Designing a nanobody against a bacterial GIY-YIG domain-containing protein

Target sequence: MAYFVYILRTSSNTLYTGQTSNLGRRLKDHKEKSSRSAKYIRYFPSFELVYTETFPSRIGAMRRELQLKRWPKAKKEALISSDLKLLKEL

Starting nanobody sequence: QVQLVESGGGLVQAGDSLRLACAASGITSSILEVGWFRQAPGKEREYIARIILITGSTYYADSVKGRYTISRDNAKNTAYLQMNSLKPEDTANYYCAAASNIRGGSFEGYYDYWGQGTQVTVSS

Predicted starting complex, target first:
């Protein structure tokens, strides 16, 4: 079973980091603004999926999600663009 | 593993349309993104378009925006590139590429799998 860490960019150009075992269902929940969607995401009119990482275990995905949530926006932007040189500096 | 096979290339006249297909086989459920690139003789490979399979979001290079449309048929594991208003400068070998993860850019290094290409030649 695959686990995903993902980043959404909101319509206000802020970043949201999440983790899920079912990316399709989770994105549908966010798009439909269901009660299962994150409260933060429901605040914005729209969002865009800009980054994913795949893990073989939930624990690995959880650790990565927590790590990314601690990063400042600029560091996440470098990750999203795969700018490895800039990522190392930040 | 994933294999990609492009089809639909050929010789057309300026102003014509052409639809390319990128058929995927193997472990296709792991693919989240498909992109199209092209390479003219003596030039570097150029990004054209990409589609996020799970959301349907599409992105285009400025050189083809408004003329090309990328789409997908998930049931057939196939992505398409509709090319309209073709110009001689669109002559190139066209490649599809697929990725198991999403990155926010058009860099060819983000793609894990590549097809062998299909030639498109646009005569004046």
């Amino acid at each position: 079973m695959a686990y995903f860490v993902y980043i959404l960019r909101t319509s206000s150009n802020t970043l949201y980091t999440g983790q899920t075992s079912n990316l399709g269902r989770r994105l549908k929940d966010h798009k439909e603004k269901s009660s299962r969607s994150a409260k933060y995401i429901r605040y914005f009119p729209s969002f865009e999926l800009v980054y994913t990482e795949t893990f073989p275990s939930r624990i690995g995905a959880m650790r990565r999600e927590l790590q990314l949530k601690r990063w400042p926006k600029a560091k996440k932007e470098a990750l999203i663009s795969s700018d490895l040189k800039l990522l190392k500096e930040l | 593993q994933v294999q990609l096979v492009e089809s639909g290339g050929g010789l057309v006249q300026a102003g014509d349309s052409l639809r390319l297909a990128c058929a995927a086989s193997g472990i296709t459920s792991s693919i989240l993104e498909v992109g199209w690139f092209r390479q003219a003789p003596g030039k570097e490979r150029e990004y054209i378009a990409r589609i996020i399979l799970i959301t349907g979001s599409t992105y285009y290079a400025d050189s083809v925006k408004g003329r090309y449309t990328i789409s997908r048929d998930n049931a057939k594991n196939t992505a398409y590139l509709q090319m309209n208003s073709l110009k001689p400068e669109d002559t190139a070998n066209y490649y599809c590429a697929a990725a198991s993860n999403i990155r926010g850019g058009s860099f060819e290094g983000y793609y894990d799998y590549w097809g062998q290409g299909t030639q498109v030649t646009v005569s004046s």

The site on this GIY-YIG protein comprises a strand from E48 to T54, helix residues L23 and L27, and a helix end and loop from L79 to D83. The starting binder meets the strand and helix end with CDR3, while CDR1 touches target T52 and CDR2 reaches target E48 and the L23 helix. Numbering is sequential along each chain and follows no antibody scheme.

All structures and binding effects here are computed, and none is measured. Each mutant is made from the baseline, the best design so far, and compared with it. Mutations are always in the binder.

Does L32→T in CDR1 hurt binding? Prediction: yes, severely. Leucine rests against target T52, whereas the threonine mutant cannot be placed reliably on the target. A shorter, more polar side chain may cover this spot poorly.

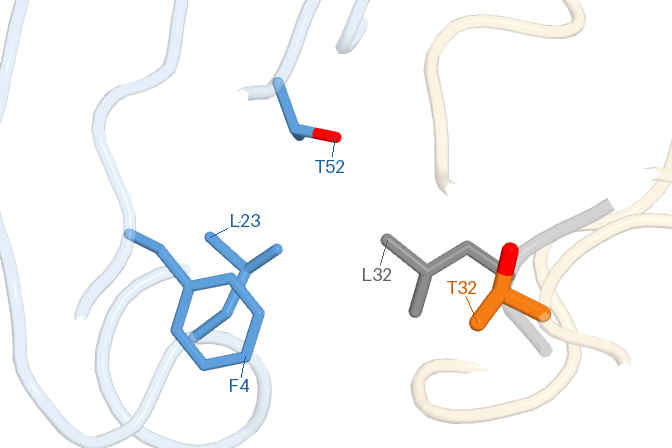
L32→T beside target F4, L23 and T52, with the old side chain gray, the new one orange and target residues blue. Dashes in these pictures mark polar contacts in a single prediction; the description keeps to bonds found in a majority of the models.

If I102→V were made in CDR3, would binding suffer? Prediction: no, it would improve, and V102 enters the baseline. Like isoleucine, valine lies along target L49, V50, Y51 and T52 and hydrogen-bonds to T52 through its backbone. Both are branched, nonpolar residues suited to pairing with a strand, and the unchanged contacts do not explain the gain.

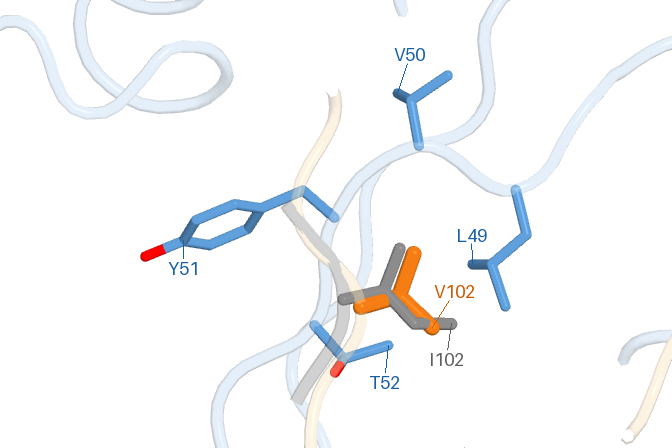
I102→V beside target L49, V50, Y51 and T52.

Compared with the baseline, does Y110→N in CDR3 improve binding? Prediction: yes, and N110 is kept. Tyrosine leans on target S82 and hydrogen-bonds to the S81 backbone, while asparagine hydrogen-bonds to S82. A compact polar group may suit this serine-lined edge. Binder T55 also gains contact with target L49, which could contribute.

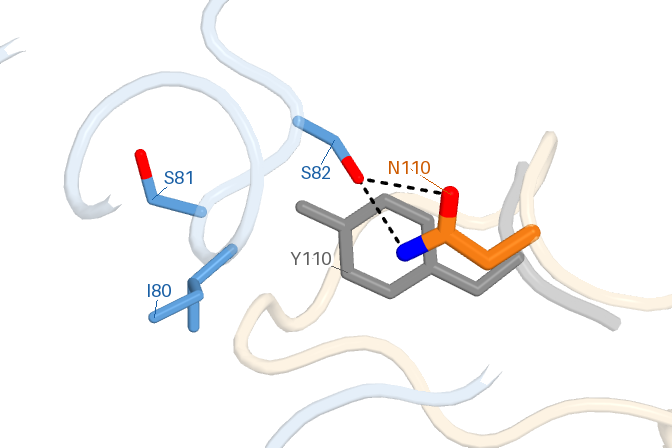
Y110→N beside target I80, S81 and S82.

Does R103→T in CDR3 weaken binding? Prediction: yes, greatly. Arginine lies against target Y51 and hydrogen-bonds to the T52 backbone. With threonine, no dependable complex emerges, perhaps because it is too short to cover the ring and reach that backbone.

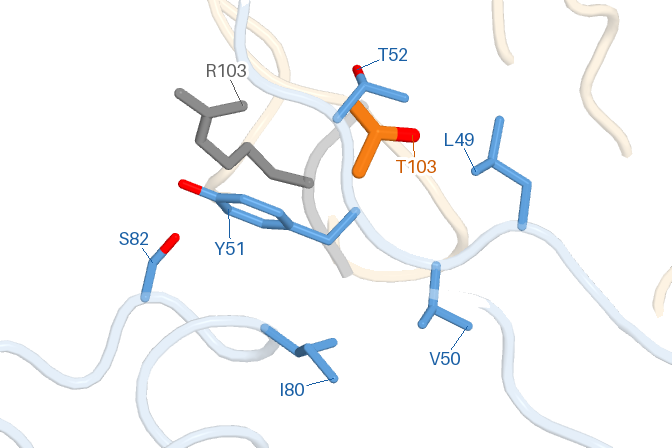
R103→T near target Y51, T52, I80 and S82.

Would binding suffer with I54→L, R103→L and N110→Y together? Prediction: yes, badly. In the baseline, binder I54 in CDR2 sits against target L23, G24 and L27, binder R103 engages target Y51 and T52, and binder N110 bonds to target S82. The mutant has no convincing bound position. Losing arginine's polar tip is a plausible cause, but the reshaped side chain at 54 and the return to tyrosine may share the blame.

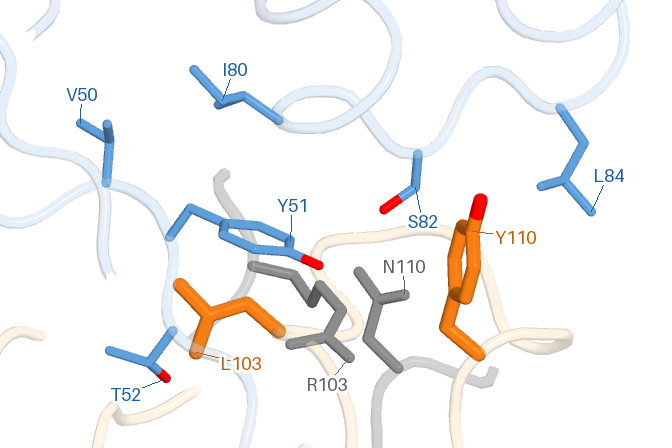
R103→L and N110→Y near target Y51, T52, I80 and S82.

Does the CDR3 mutant with N101→R and G104→Q bind better than the baseline? Prediction: no, binding declines sharply. Binder N101 hydrogen-bonds to target T52 and T54 and touches E53, while binder G104 pairs its backbone with those of target V50 and I80. The mutant's placement is uncertain. Longer side chains may disturb this close approach, though their effects cannot be separated.

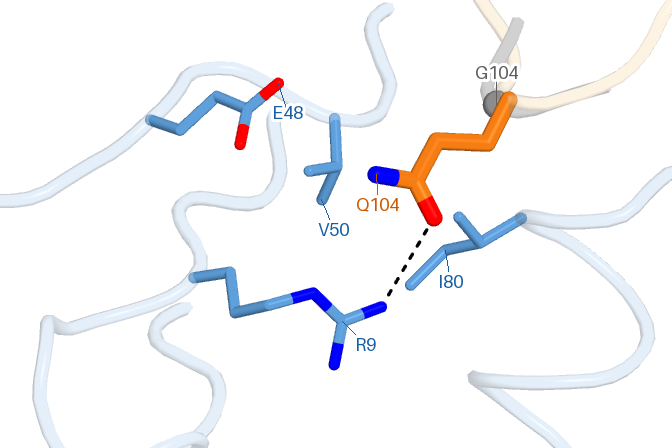
G104→Q near target R9, E48, V50 and I80.

Does S57→R in CDR2 hurt binding? Prediction: no, binding is essentially unchanged, and the baseline keeps serine. Serine has no lasting target contact, whereas positively charged arginine lies against target E48 and forms a salt bridge. The cost of pulling charged groups away from water may offset their attraction.

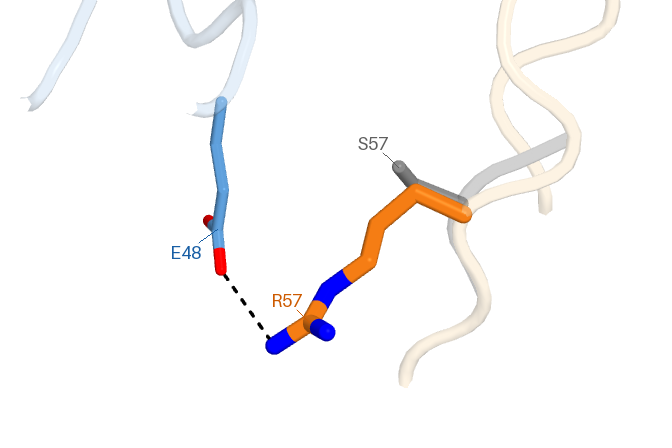
S57→R beside target E48.

If N101→G and G104→S were made, would binding suffer? Prediction: yes, heavily. Glycine removes the amide that binder N101 presents to target T52 and T54, and serine adds a side chain where the binder backbone meets target V50 and I80. Either change could explain why no reliable bound arrangement is found.

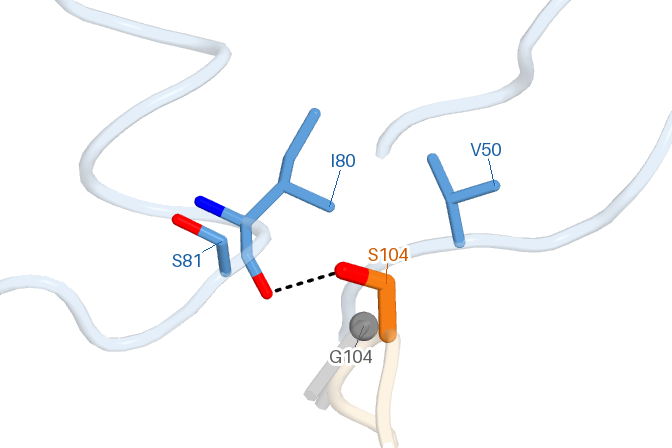
G104→S beside target V50, I80 and S81.

Set against the baseline, does R103→S improve binding? Prediction: no, binding falls steeply. Arginine's contacts with target Y51 and the T52 backbone give way to an ill-defined complex. Serine fares like threonine, suggesting that a small hydroxyl side chain cannot replace arginine's reach and charged tip.

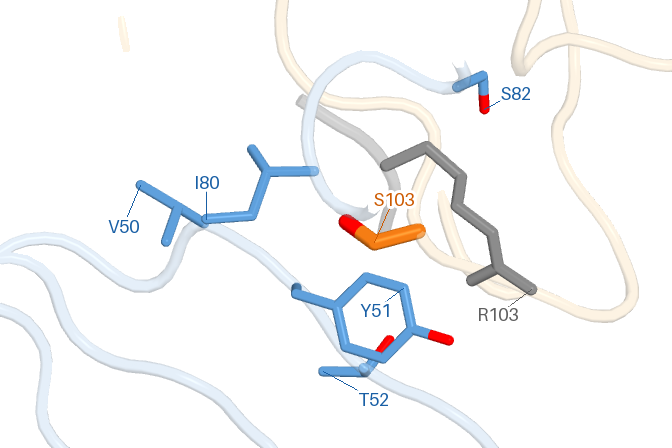
R103→S near target Y51, T52, I80 and S82.

Do T55→I, V102→F and G104→D together hurt binding? Prediction: yes, by a wide margin. Beforehand, binder T55 touches target L49, binder V102 follows target V50 to T52, and binder G104 bonds to target V50 and I80. Afterward, the binder cannot be positioned with confidence. Every mutation adds bulk along the strand, so crowding is plausible, but none can be singled out.

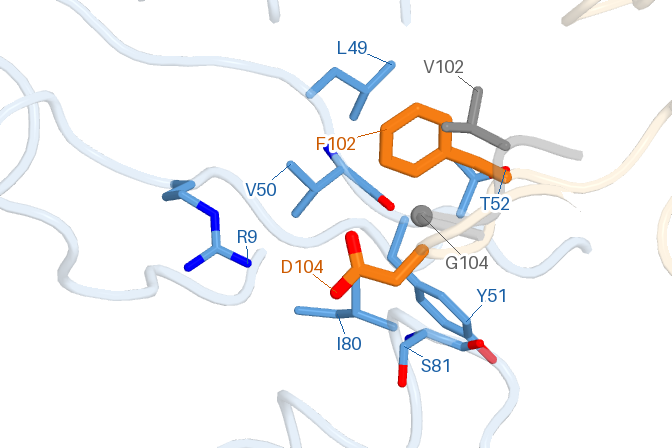
V102→F and G104→D, laid onto the earlier design's pose, near target L49 to T52 and I80.

Would L32→Y with N110→Y weaken binding? Prediction: yes, drastically. The baseline touches target T52 through L32 and target S82 through N110, but the mutant has no trustworthy fit. Restoring Y110 alone recreates an earlier baseline that does dock in the model, so the lost fit points to Y32. With threonine also disfavored, position 32 appears to suit a medium-sized nonpolar residue.

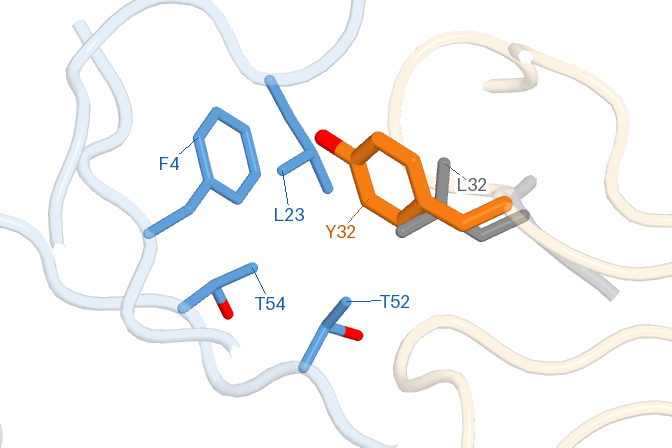
L32→Y near target F4, L23, T52 and T54.

Do S57→R, S100→I and G105→V improve on the baseline's binding? Prediction: yes, and all three carry forward. Binder R57 again forms a salt bridge with target E48, and binder residue 100 only grazes target T54 before and after. In CDR3, V105 settles against target S81, where glycine merely brushes I80 and S81. Binder T55 loses contact with target L49. Since R57 alone changes little, valine's added surface may be what helps, but its effect is not isolated.

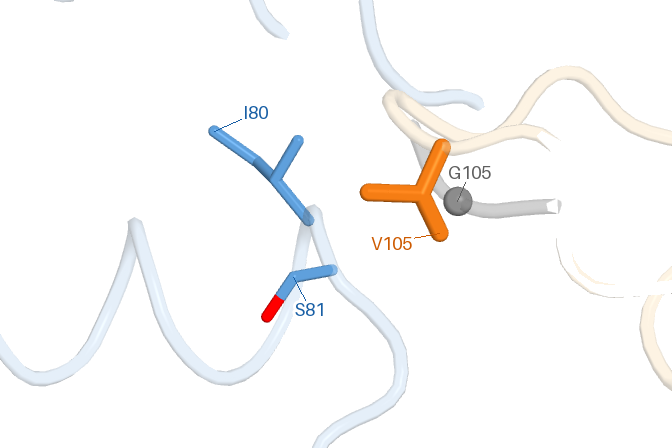
G105→V beside target I80 and S81.

Do R57→G and G104→L harm binding? Prediction: yes, severely. Glycine at 57 gives up the salt bridge to target E48. Leucine at 104 touches target I80 and keeps that backbone bond, but loses the bond to target V50. Binder V102 also parts from target L49, and binder N110 loses its bond to target S82. New contacts from binder T55 to target L49 and binder F107 to target S82 do not compensate. Leucine may be nudging CDR3 off the strand, although the lost salt bridge could also matter.

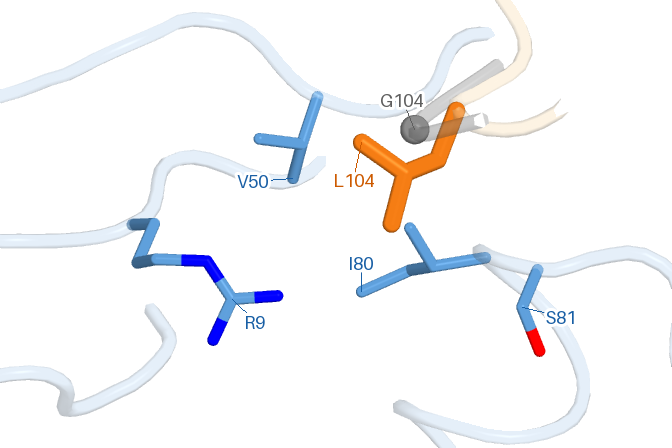
G104→L near target R9, V50, I80 and S81.

If Y59→F and G104→D were made, would binding suffer? Prediction: yes, it would decline. Phenylalanine lacks the hydroxyl through which binder Y59 in CDR2 bonds to target E48, and it makes no lasting contact. Aspartate preserves glycine's backbone bonds to target V50 and I80 and also presses against those residues, so a side chain can fit here. The cost may come from the lost hydroxyl, from placing a charge beside nonpolar residues, or from both.

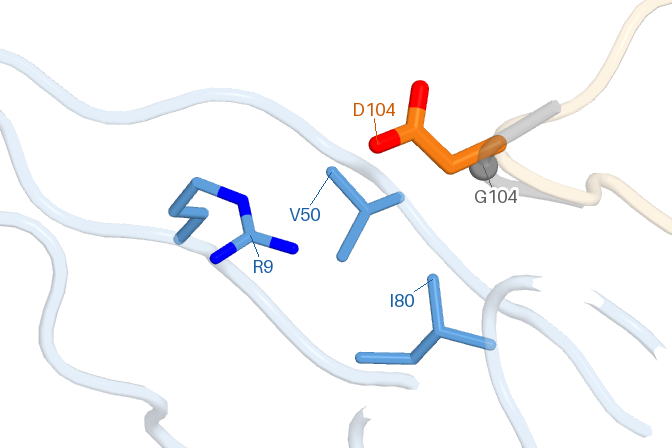
G104→D near target R9, V50 and I80.

Relative to the baseline, do F107→K and G109→E in CDR3 strengthen binding? Prediction: yes, and both are retained. Neither original residue holds a target contact. Lysine now lies against target S82 and hydrogen-bonds to its backbone, while glutamate just skims S82. Polar side chains may suit this loop, though the gain belongs to the pair.

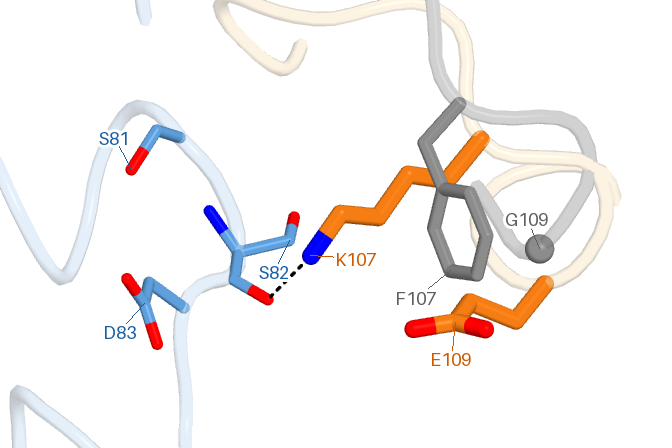
F107→K and G109→E near target S81, S82 and D83.

Do G104→P and V105→T hurt binding? Prediction: yes, greatly. Proline touches target I80, but glycine's backbone bonds to target V50 and I80 are gone, and threonine loses valine's contact with target S81. Binder I54 and V102 lose contact with target G24 and Y51 respectively, and binder K107 loses its bond to target S82. Proline has no backbone amide hydrogen and restricts loop shape, making it a likely contributor, though it is not tested alone.

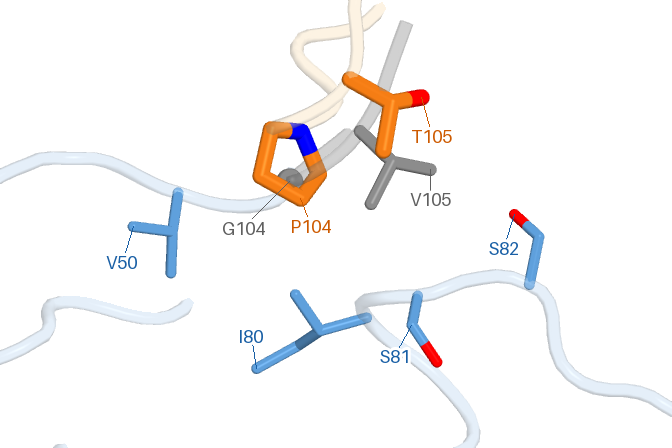
G104→P and V105→T near target V50, I80, S81 and S82.

Would binding suffer with E33→D in CDR1 and S106→G in CDR3? Prediction: no, it would improve, and both join the baseline. Neither position makes a sustained target contact before or after, although binder Y59 now rests against target E48. A shorter acid and a more flexible backbone may help the loops settle, but direct contacts do not explain the result.

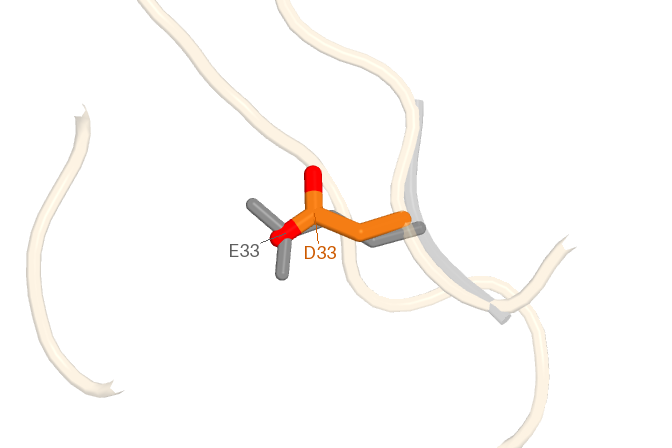
E33→D, with no target residue close enough to be drawn.

This mutant is the best design overall, with a confidently modelled interface and much better predicted binding than the start. It carries E33→D, S57→R, S100→I, I102→V, G105→V, S106→G, F107→K, G109→E and Y110→N.

Final nanobody sequence: QVQLVESGGGLVQAGDSLRLACAASGITSSILDVGWFRQAPGKEREYIARIILITGRTYYADSVKGRYTISRDNAKNTAYLQMNSLKPEDTANYYCAAAINVRGVGKEENYDYWGQGTQVTVSS

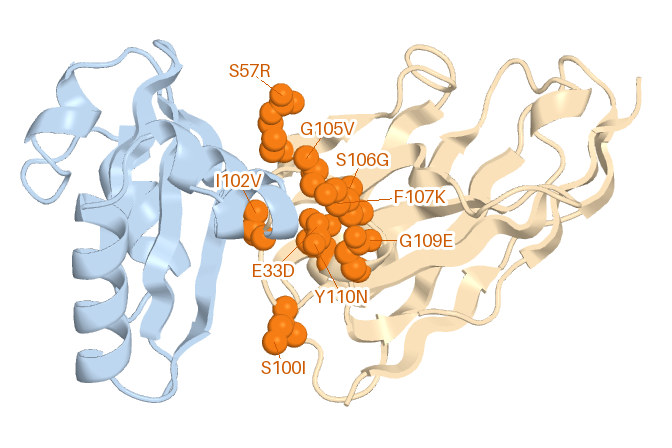
The whole final complex, with the target pale blue, the binder pale orange and side chains that differ from the start as orange spheres.

The predictions favor a binder whose CDR3 runs closely along the target strand. That core uses N101 to hydrogen-bond with target T52 and T54, a compact nonpolar V102 against target L49 to T52, a long R103 across target Y51, and G104 to pair with the backbones of target V50 and I80. The case for N101 and G104 rests on contacts and combined mutations, since neither is changed alone.

Around the core, the favored binder places nonpolar L32 on target T52, I54 on target L23, L27 and L49, and T55 on target L49. It offers target E48 a hydroxyl from Y59 and a positive charge from R57, though that charge brings no clear gain alone. It meets target S81 and S82 with the small nonpolar V105 and the hydrogen-bonding K107 and N110.

The predictions argue against threonine or tyrosine at binder position 32 and short polar replacements for R103. They also urge caution at G104, since every mutant with a side chain there fares worse. They favor conservative changes within the core that preserve its backbone hydrogen bonds, with added contacts around its edges.